# Editing a nanobody against ThiS

The target is the bacterial thiamine biosynthesis protein ThiS.

Target sequence: MNNMNTAPQDTIQVNGHPVPLTEGLSVADAVADLTGRDITAAGRAADGRPLGIAVALDHAVVPRSRWSDTLLEANQTVEIVTAVQGG

Starting nanobody, numbered sequentially rather than by an antibody scheme: QVQLQQSGGGLVQAGGSLRLSCAASGRNLRRVNMGWFRQAPGKEREFVGGILGSDGSTTYADSVRGRFTISRDDAKATVYLQMNSLKPEDTAVYYCATRPGFTINESESFYSIWGQGTQVTVSS

Folding the sequences together gives this model.
């Protein structure tokens, strides 16, 4: 009989902390959860204020326009860091 | 194709109870987070409560805490909203929705898949 072992829940790393990987989790979703900011499909704060952050996925920058279209996969690392304004 | 199917609802007198259902057929509820929202006539849609997929923990808006309970049946892929001690102020269309994040979020903008809505009317 196939025994359902207690396989670990799939996770990702967000700023060094493991979190559960959920169905359809995007970079935009991770940013929203970490910052507490409403994030639009274009990767902008819904309140119109600058976000001041940059995102790397597995050490590669994810441009803001791709946050909502970039889905996360098990064992990936998301780093959300302060970005230079205007740069 | 409908991904969230709501049922339950209807007319009930104040003090009564109703249970709303939100079926997410074919989905693993441990991999999604579910929220309940409501919209009264002439008002903005507001958060009611939610359940986190990973551990089943729940969060409620202050206006319903202690009266509403969210539960789920993983085998049926269904989330429930048990509404007790209903008040006329609870009259609204109730919606279930899912979000992929790793927290329960009270802002509707973080939810991507929505049920069709279920009317709840509480008479005095």
């Amino acid at each position: 009989m196939n025994n359902m072992n207690t396989a670990p829940q799939d996770t990702i790393q967000v700023n060094g902390h493991p979190v559960p990987l959920t169905e359809g989790l995007s970079v935009a979703d991770a940013v929203a959860d970490l910052t507490g900011r409403d994030i639009t499909a274009a990767g902008r704060a819904a309140d119109g204020r600058p976000l001041g952050i940059a995102v790397a996925l597995d050490h590669a920058v994810v441009p803001r326009s791709r946050w909502s279209d970039t889905l996360l996969e098990a064992n990936q690392t998301v780093e959300i860091v302060t970005a230079v304004q205007g740069g | 194709q409908v991904q969230l199917q709501q049922s339950g609802g209807g007319l009930v007198q104040a003090g009564g109870s109703l249970r709303l259902s939100c079926a997410a057929s074919g989905r693993n509820l441990r991999r999604v987070n579910m929220g309940w929202f409501r919209q009264a006539p002439g008002k903005e849609r507001e958060f009611v409560g939610g359940i986190l997929g990973s551990d089943g923990s729940t969060t409620y808006a202050d206006s319903v805490r202690g009266r509403f309970t969210i539960s789920r049946d993983d085998a049926k892929a269904t989330v429930y909203l048990q509404m007790n001690s209903l008040k006329p102020e609870d009259t609204a269309v109730y919606y279930c929705a899912t979000r992929p994040g790793f927290t329960i979020n009270e802002s509707e903008s973080f939810y991507s898949i929505w049920g069709q809505g279920t009317q709840v009317t509480v008479s005095s």

All structures here are computed, and the effect of each edit is judged from a model's score for the predicted interface, not from measurement.

## P100F/G101H

The first variant changes two neighbors in the nanobody's CDR3. Pro100 lies against the target's Leu25 and Asp29, and both it and Gly101 form hydrogen bonds with the target's Thr22 that involve the backbone.

By the score, the variant is inferior to the starting design, which remains the current lead. The model cannot place it reliably on ThiS. Two aromatic rings may be too bulky for a stretch of loop that runs so close to the target, although the pair does not reveal which edit is responsible.

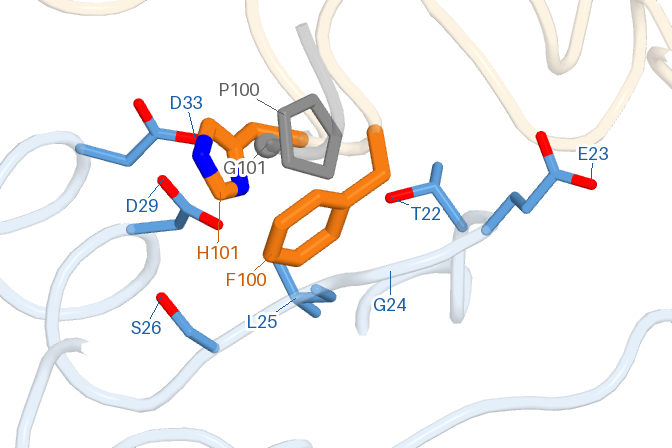
P100F/G101H laid onto the starting pose near the target's Thr22, Leu25 and Asp29, with old side chains in gray, new ones in orange and target residues in blue. In every panel, a dashed line is a polar contact in that particular model; only those that persist from model to model count as bonds in the text.

## R31L

Arg31, in CDR1, makes a backbone-to-backbone hydrogen bond with Glu23, a loop residue of the target. The edit replaces it with leucine.

The score rates this variant inferior, and it is dropped. Its position on the target is uncertain. Leucine has the same backbone groups as arginine, so the hydrogen bond alone does not explain the loss. A long, positive side chain may be valuable beside the acidic Glu23.

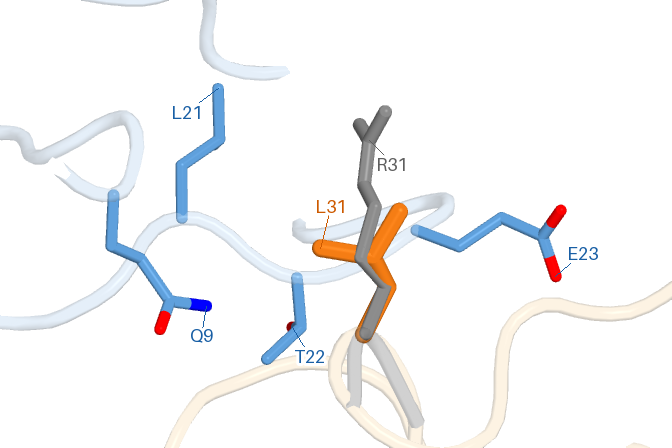
R31L superimposed on the starting pose, beside the target's Gln9, Leu21, Thr22 and Glu23.

## F102W/T103V

Phe102 of CDR3 rests between the target's strand residues Val19 and Pro20, its loop residue Leu25, and its helix residues Ala30 and Asp33. Thr103, next along the nanobody, leans on Asp33, and both have backbone hydrogen bonds to that aspartate.

This variant is superior by the score and becomes the current lead. Trp102 keeps all the contacts of the phenylalanine and also reaches the target's Val14. Val103 still touches Asp33, though its hydrogen bond is absent from this model. The larger indole plausibly fills a mostly hydrophobic site more completely, but the credit belongs to the two edits together.

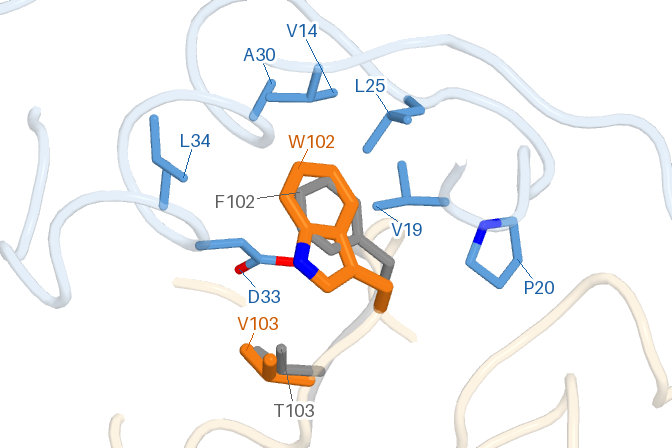
F102W/T103V among the target's Val14, Val19, Pro20, Leu25, Ala30 and Asp33.

## G101A

This edit adds a single methyl group to the nanobody's Gly101, which has a backbone hydrogen bond with the target's Thr22.

The result is far inferior by the score, and glycine stays. No dependable binding pose emerges. So large an effect from so small an addition suggests either that there is no room for a side chain or that the loop needs backbone angles that only glycine adopts easily.

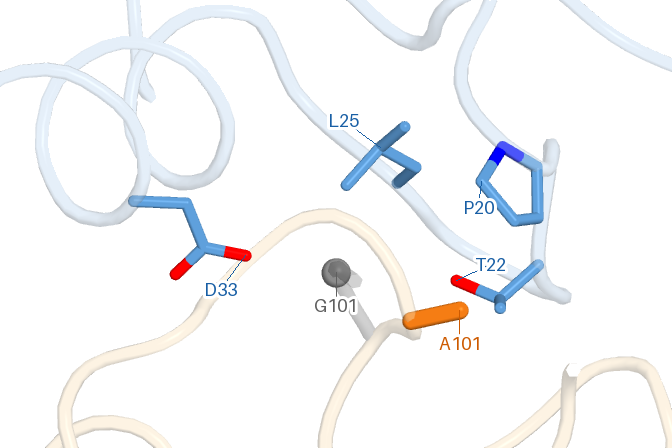
G101A overlaid on the current lead's pose, with the target's Pro20, Thr22, Leu25 and Asp33.

## G101K/S107N

Lysine now replaces Gly101, the partner of the target's Thr22. Further along CDR3, asparagine replaces Ser107, which has no consistent contact with ThiS.

The score finds the pair far inferior to the current lead, and neither edit is kept. The model fails to settle on a complex. Since alanine alone is poorly tolerated at position 101, the lysine is the likelier cause, and the effect of Asn107 remains unknown.

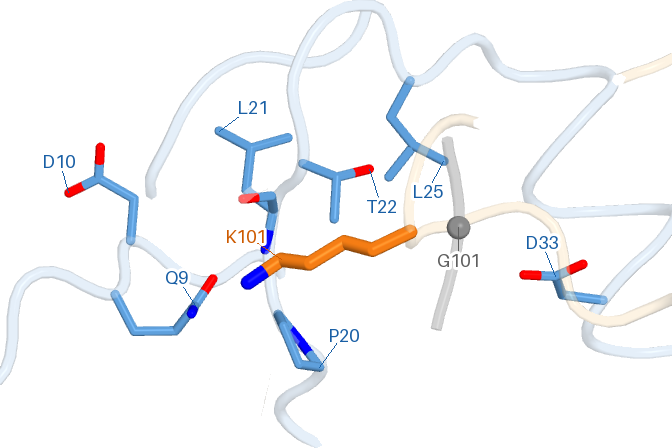
G101K placed in the current lead's pose, near the target's Asp10, Pro20, Leu21 and Thr22.

## N28I/R31H

Both edits fall in CDR1. Asn28 makes no lasting contact with the target, whereas Arg31 in the current lead lies along the target's Glu23 as well as bonding to its backbone.

This variant proves far inferior by the score and is set aside. Its docking is too uncertain for new contacts to be assigned. Histidine is shorter than arginine and mostly neutral, which fits the idea that position 31 needs reach and charge, but Ile28 could also disturb the loop.

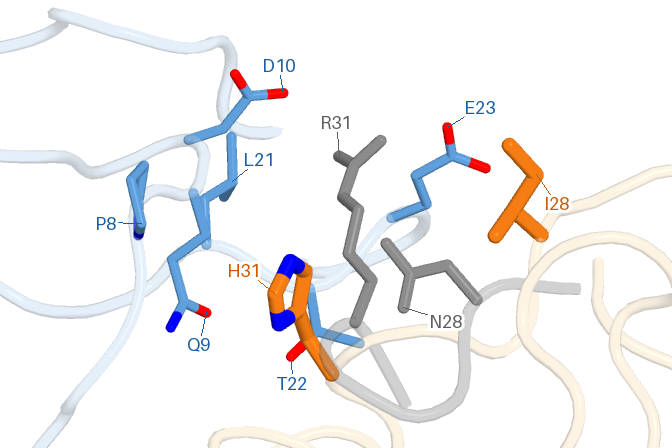
N28I/R31H near the target's Pro8, Gln9, Asp10 and Glu23.

## R31Q/V32I

Glutamine takes the place of Arg31, and isoleucine that of the adjacent Val32. Both original CDR1 residues have contacts with the target's Glu23, including the backbone bond from Arg31.

The variant scores as inferior, leaving the current lead unchanged. Again the predicted placement is unreliable. Glutamine is polar and flexible but uncharged, so polarity alone may not substitute for arginine. The extra bulk of Ile32 cannot be excluded as a contributor.

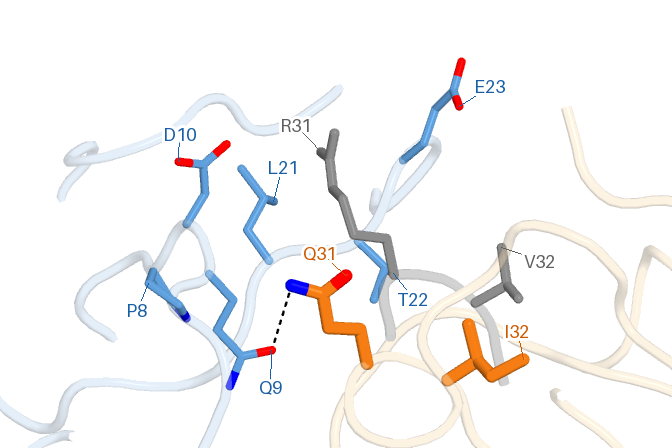
R31Q/V32I beside the target's Asp10, Leu21, Thr22 and Glu23.

## N105R

Asn105 sits in CDR3 without engaging the target in any regular way. The edit lengthens it to arginine.

The score ranks this variant superior, and it takes over as the current lead. Arg105 forms a salt bridge with the target's Asp33 and a hydrogen bond to the backbone of Ala32, both in the helix. Arginine probably spans a gap that asparagine cannot, and its guanidinium group suits both a carboxylate and a backbone carbonyl. As this is the only edit, the gain can be assigned to it.

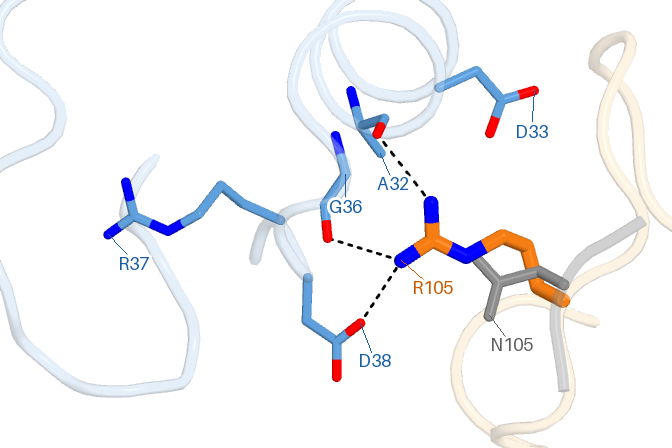
N105R with the target's Ala32, Asp33, Gly36, Arg37 and Asp38.

## P100N

In the current lead, Pro100 of CDR3 nestles against the target's Gly24, Leu25 and Asp29. Here it becomes asparagine.

The edit gives an inferior score and is not carried forward. Asn100 still touches Gly24 and Leu25 and adds a hydrogen bond to the Gly24 backbone. However, the Asp29 contact disappears, as does the one between the nanobody's Val32 and the target's Glu23. The new bond apparently does not make up for the proline ring, which may hold CDR3 in a suitable shape.

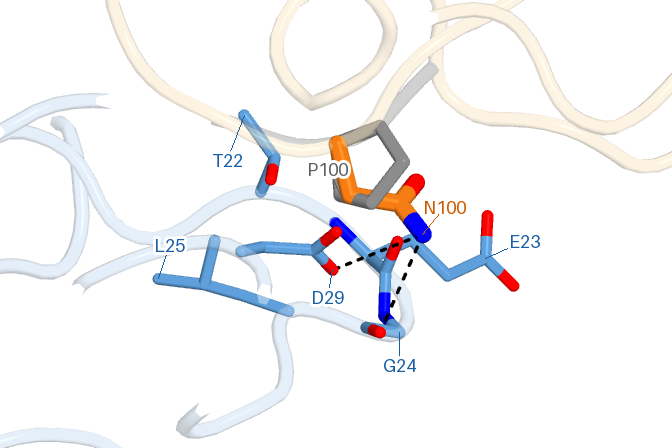
P100N next to the target's Gly24, Leu25 and Asp29.

## R30K

Arg30 of CDR1 only grazes Asn5 and Gln9, near the target's N-terminus. Lysine preserves its positive charge.

The variant is about level with the current lead by the score, so arginine is retained. Lys30 just brushes Gln9. Either basic residue seems acceptable at this peripheral position, where little contact is at stake.

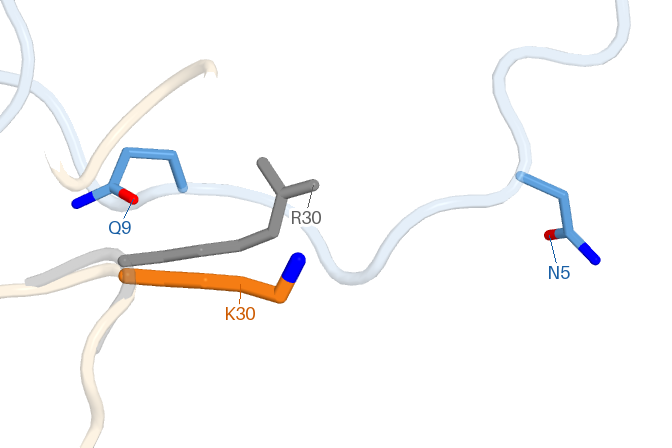
R30K near the target's Asn5 and Gln9.

## W102R/S107K

This variant puts two positive charges into CDR3. One replaces Trp102, which contacts the target's Val14, Val19, Pro20, Ala30 and Asp33 and has a backbone bond to the last of these. The other replaces Ser107, still without a regular partner.

By the score it is far inferior, and both edits are discarded. The model finds no convincing arrangement of the two proteins. The likely problem is a charged group in a largely nonpolar site that accepts phenylalanine and tryptophan, although Lys107 is not tested separately.

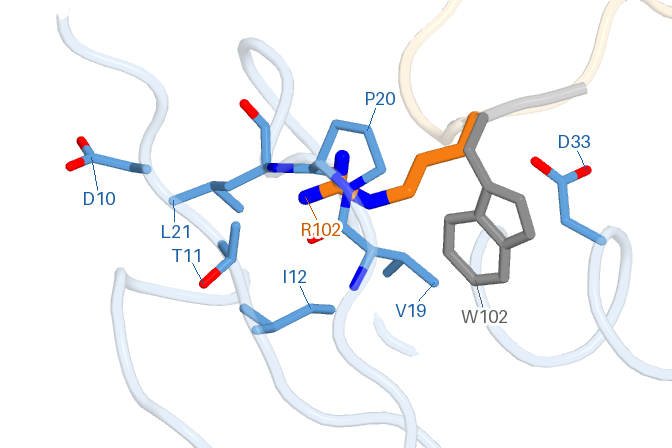
W102R superimposed on the current lead's pose, among the target's Ile12, Val19, Pro20, Leu21 and Asp33.

## R31I/R99H

Two of the nanobody's arginines change together. Arg31 in CDR1 lies along the target's Glu23 and bonds to its backbone, while Arg99 in CDR3 forms a salt bridge with the target's Asp33.

The outcome is a far inferior score, and both arginines stay. No trustworthy pose is predicted. Each edit removes a positive charge beside an acidic residue, which could weaken two parts of the interface at once. Their separate shares cannot be determined.

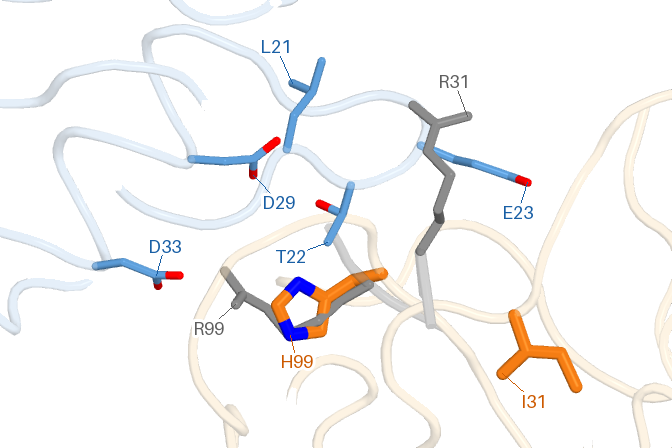
R31I/R99H laid onto the current lead's pose, with the target's Glu23, Asp29 and Asp33.

## F110L

Phe110, late in CDR3, rests against Asp38 in the loop that follows the target's helix. Leucine keeps the position hydrophobic while making it smaller.

The leucine variant is superior by the score and is adopted as the current lead. Leu110 maintains the Asp38 contact, and the additions appear elsewhere on the nanobody: Arg105 now touches the target's Gly36, and Ser107 forms a hydrogen bond with Asp38. Removing the ring may let this part of CDR3 settle closer to the target, so the benefit appears to be indirect.

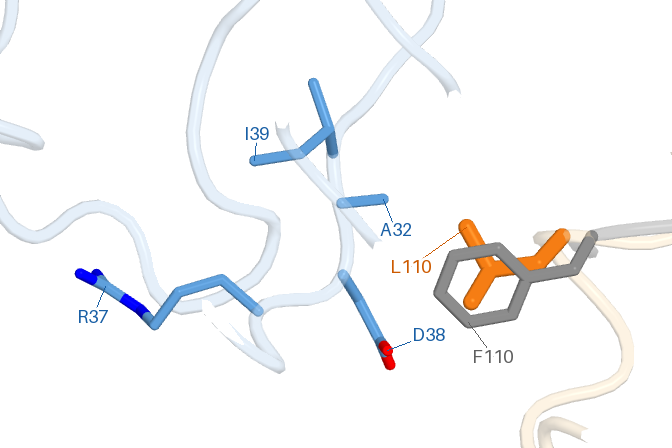
F110L beside the target's Ala32, Arg37, Asp38 and Ile39.

## P100Q

Glutamine is substituted for the nanobody's Pro100, which contacts the target's Gly24, Leu25 and Asp29.

Judged by the score, the variant is inferior, and proline remains. Gln100 touches the same target residues, and the nanobody's Arg31 even gains a hydrogen bond to the backbone of the target's Leu21. The contacts therefore do not account for the result. As with asparagine, the cost may lie in losing proline's restraint on the loop.

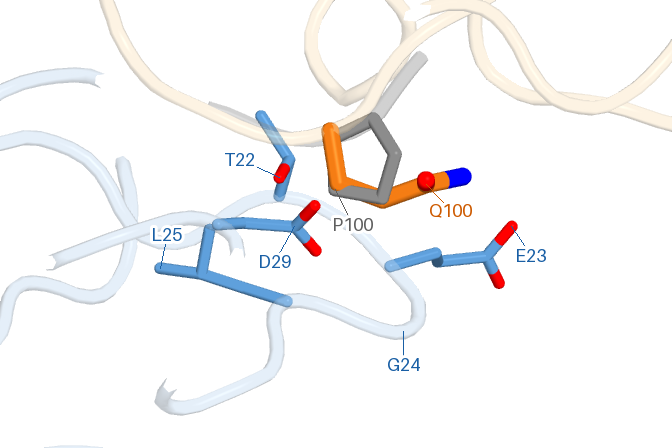
P100Q against the target's Gly24, Leu25 and Asp29.

## V32Y/S112K

Val32 in CDR1 now makes only glancing contact with the target's Thr22 and Glu23, and Ser112 near the end of CDR3 has no stable contact at all. They become tyrosine and lysine, respectively.

The score places this variant as superior, making it the current lead. Tyr32 lies against Glu23, Lys112 forms a salt bridge with the target's Asp29, and the nanobody's Arg31 gains a salt bridge with Glu23. The ring may steady the glutamate while the lysine supplies a countercharge at the helix. Both are plausible contributions, and neither is isolated.

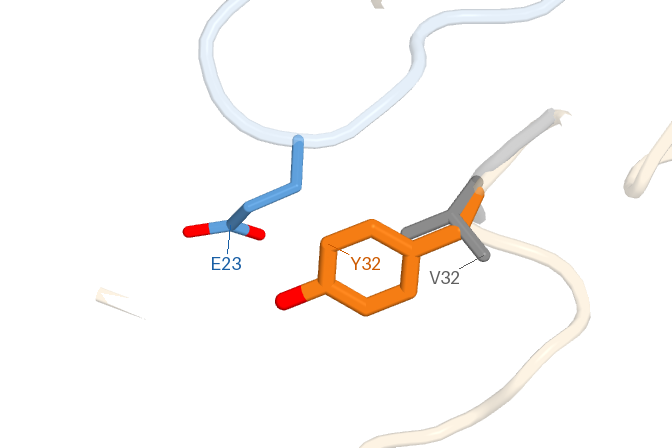
V32Y beside the target's Glu23.

## G101Y

The edit introduces tyrosine at Gly101, whose backbone hydrogen bond with the target's Thr22 persists in the current lead.

Tyrosine is far inferior by the score and is rejected. The model offers no well-defined complex. Small, charged and aromatic replacements have all accompanied losses here, which points to a need for glycine's minimal size or conformational freedom.

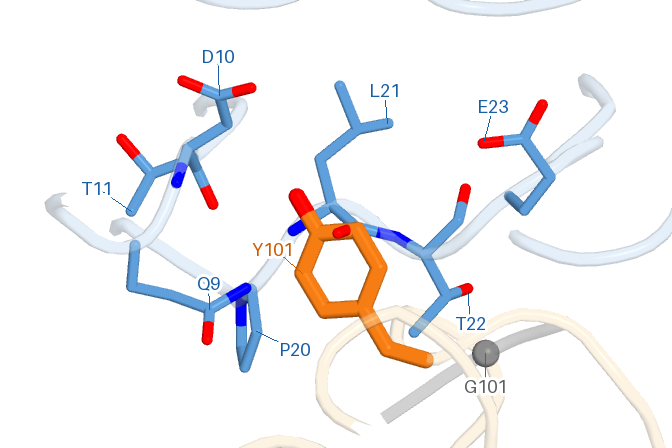
G101Y overlaid on the current lead's pose, near the target's Asp10, Pro20, Leu21 and Thr22.

## P100Y

Tyrosine replaces the nanobody's Pro100, at its contact with the target's Gly24, Leu25 and Asp29.

This variant comes out far inferior by the score, and the current lead stands. Unlike the asparagine and glutamine variants, it cannot be positioned with confidence. A large ring probably adds crowding to the loss of proline's rigidity.

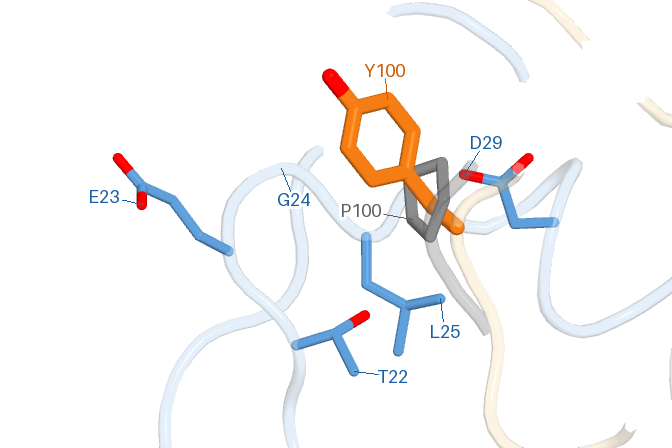
P100Y with the target's Thr22, Gly24, Leu25 and Asp29.

## The resulting design

The best design carries V32Y/F102W/T103V/N105R/F110L/S112K. It is far superior to the starting nanobody by the score, and its interface is predicted with confidence.

Final sequence: QVQLQQSGGGLVQAGGSLRLSCAASGRNLRRYNMGWFRQAPGKEREFVGGILGSDGSTTYADSVRGRFTISRDDAKATVYLQMNSLKPEDTAVYYCATRPGWVIRESESLYKIWGQGTQVTVSS

In this model, the nanobody's Arg31 forms salt bridges with the target's Asp10 and Glu23, and Arg105 does so with Asp33 and Asp38. Val103 shows a backbone hydrogen bond to Asp33, Arg30 bonds with the target's Gln9, and Ser54 of CDR2 retains its contact with the target's Pro20.

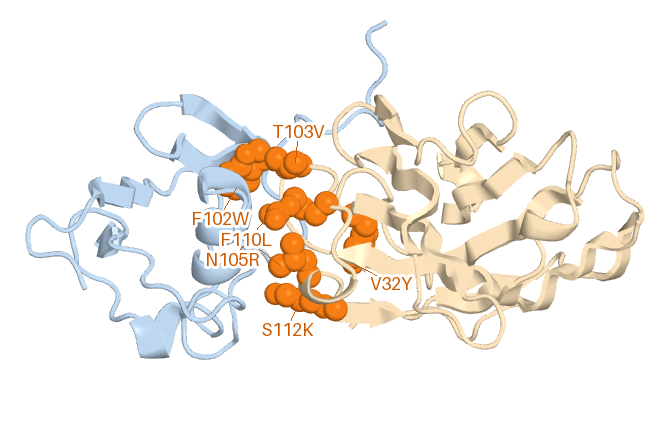
The whole final complex, with ThiS in pale blue, the nanobody in pale orange and the side chains that differ from the start as orange spheres.

## What ThiS wants from a binder

The predictions favor an interface built on CDR3, with a large aromatic side chain at binder position 102. Tryptophan, introduced alongside Val103, covers the target's Val14, Val19, Pro20, Leu25 and Ala30. Just before it, they favor keeping Pro100 and Gly101, which seem to shape the loop as it passes the target's Thr22 to Leu25.

Around this core, the models prefer positive side chains that reach the target's acidic residues: Arg31 for Asp10 and Glu23, Arg99 for Asp33, Arg105 for Asp33 and Asp38, and Lys112 for Asp29. Of the added charges, only Arg105 is supported by a single edit, since Lys112 arrives with Tyr32. Leucine is preferred to phenylalanine at binder position 110, and position 30 accepts arginine or lysine.

The predictions argue against any side chain at binder position 101, against amides or aromatic rings in place of Pro100, and against giving up Arg31. On the evidence of paired edits only, they also disfavor a charge at position 102 and the loss of Arg99.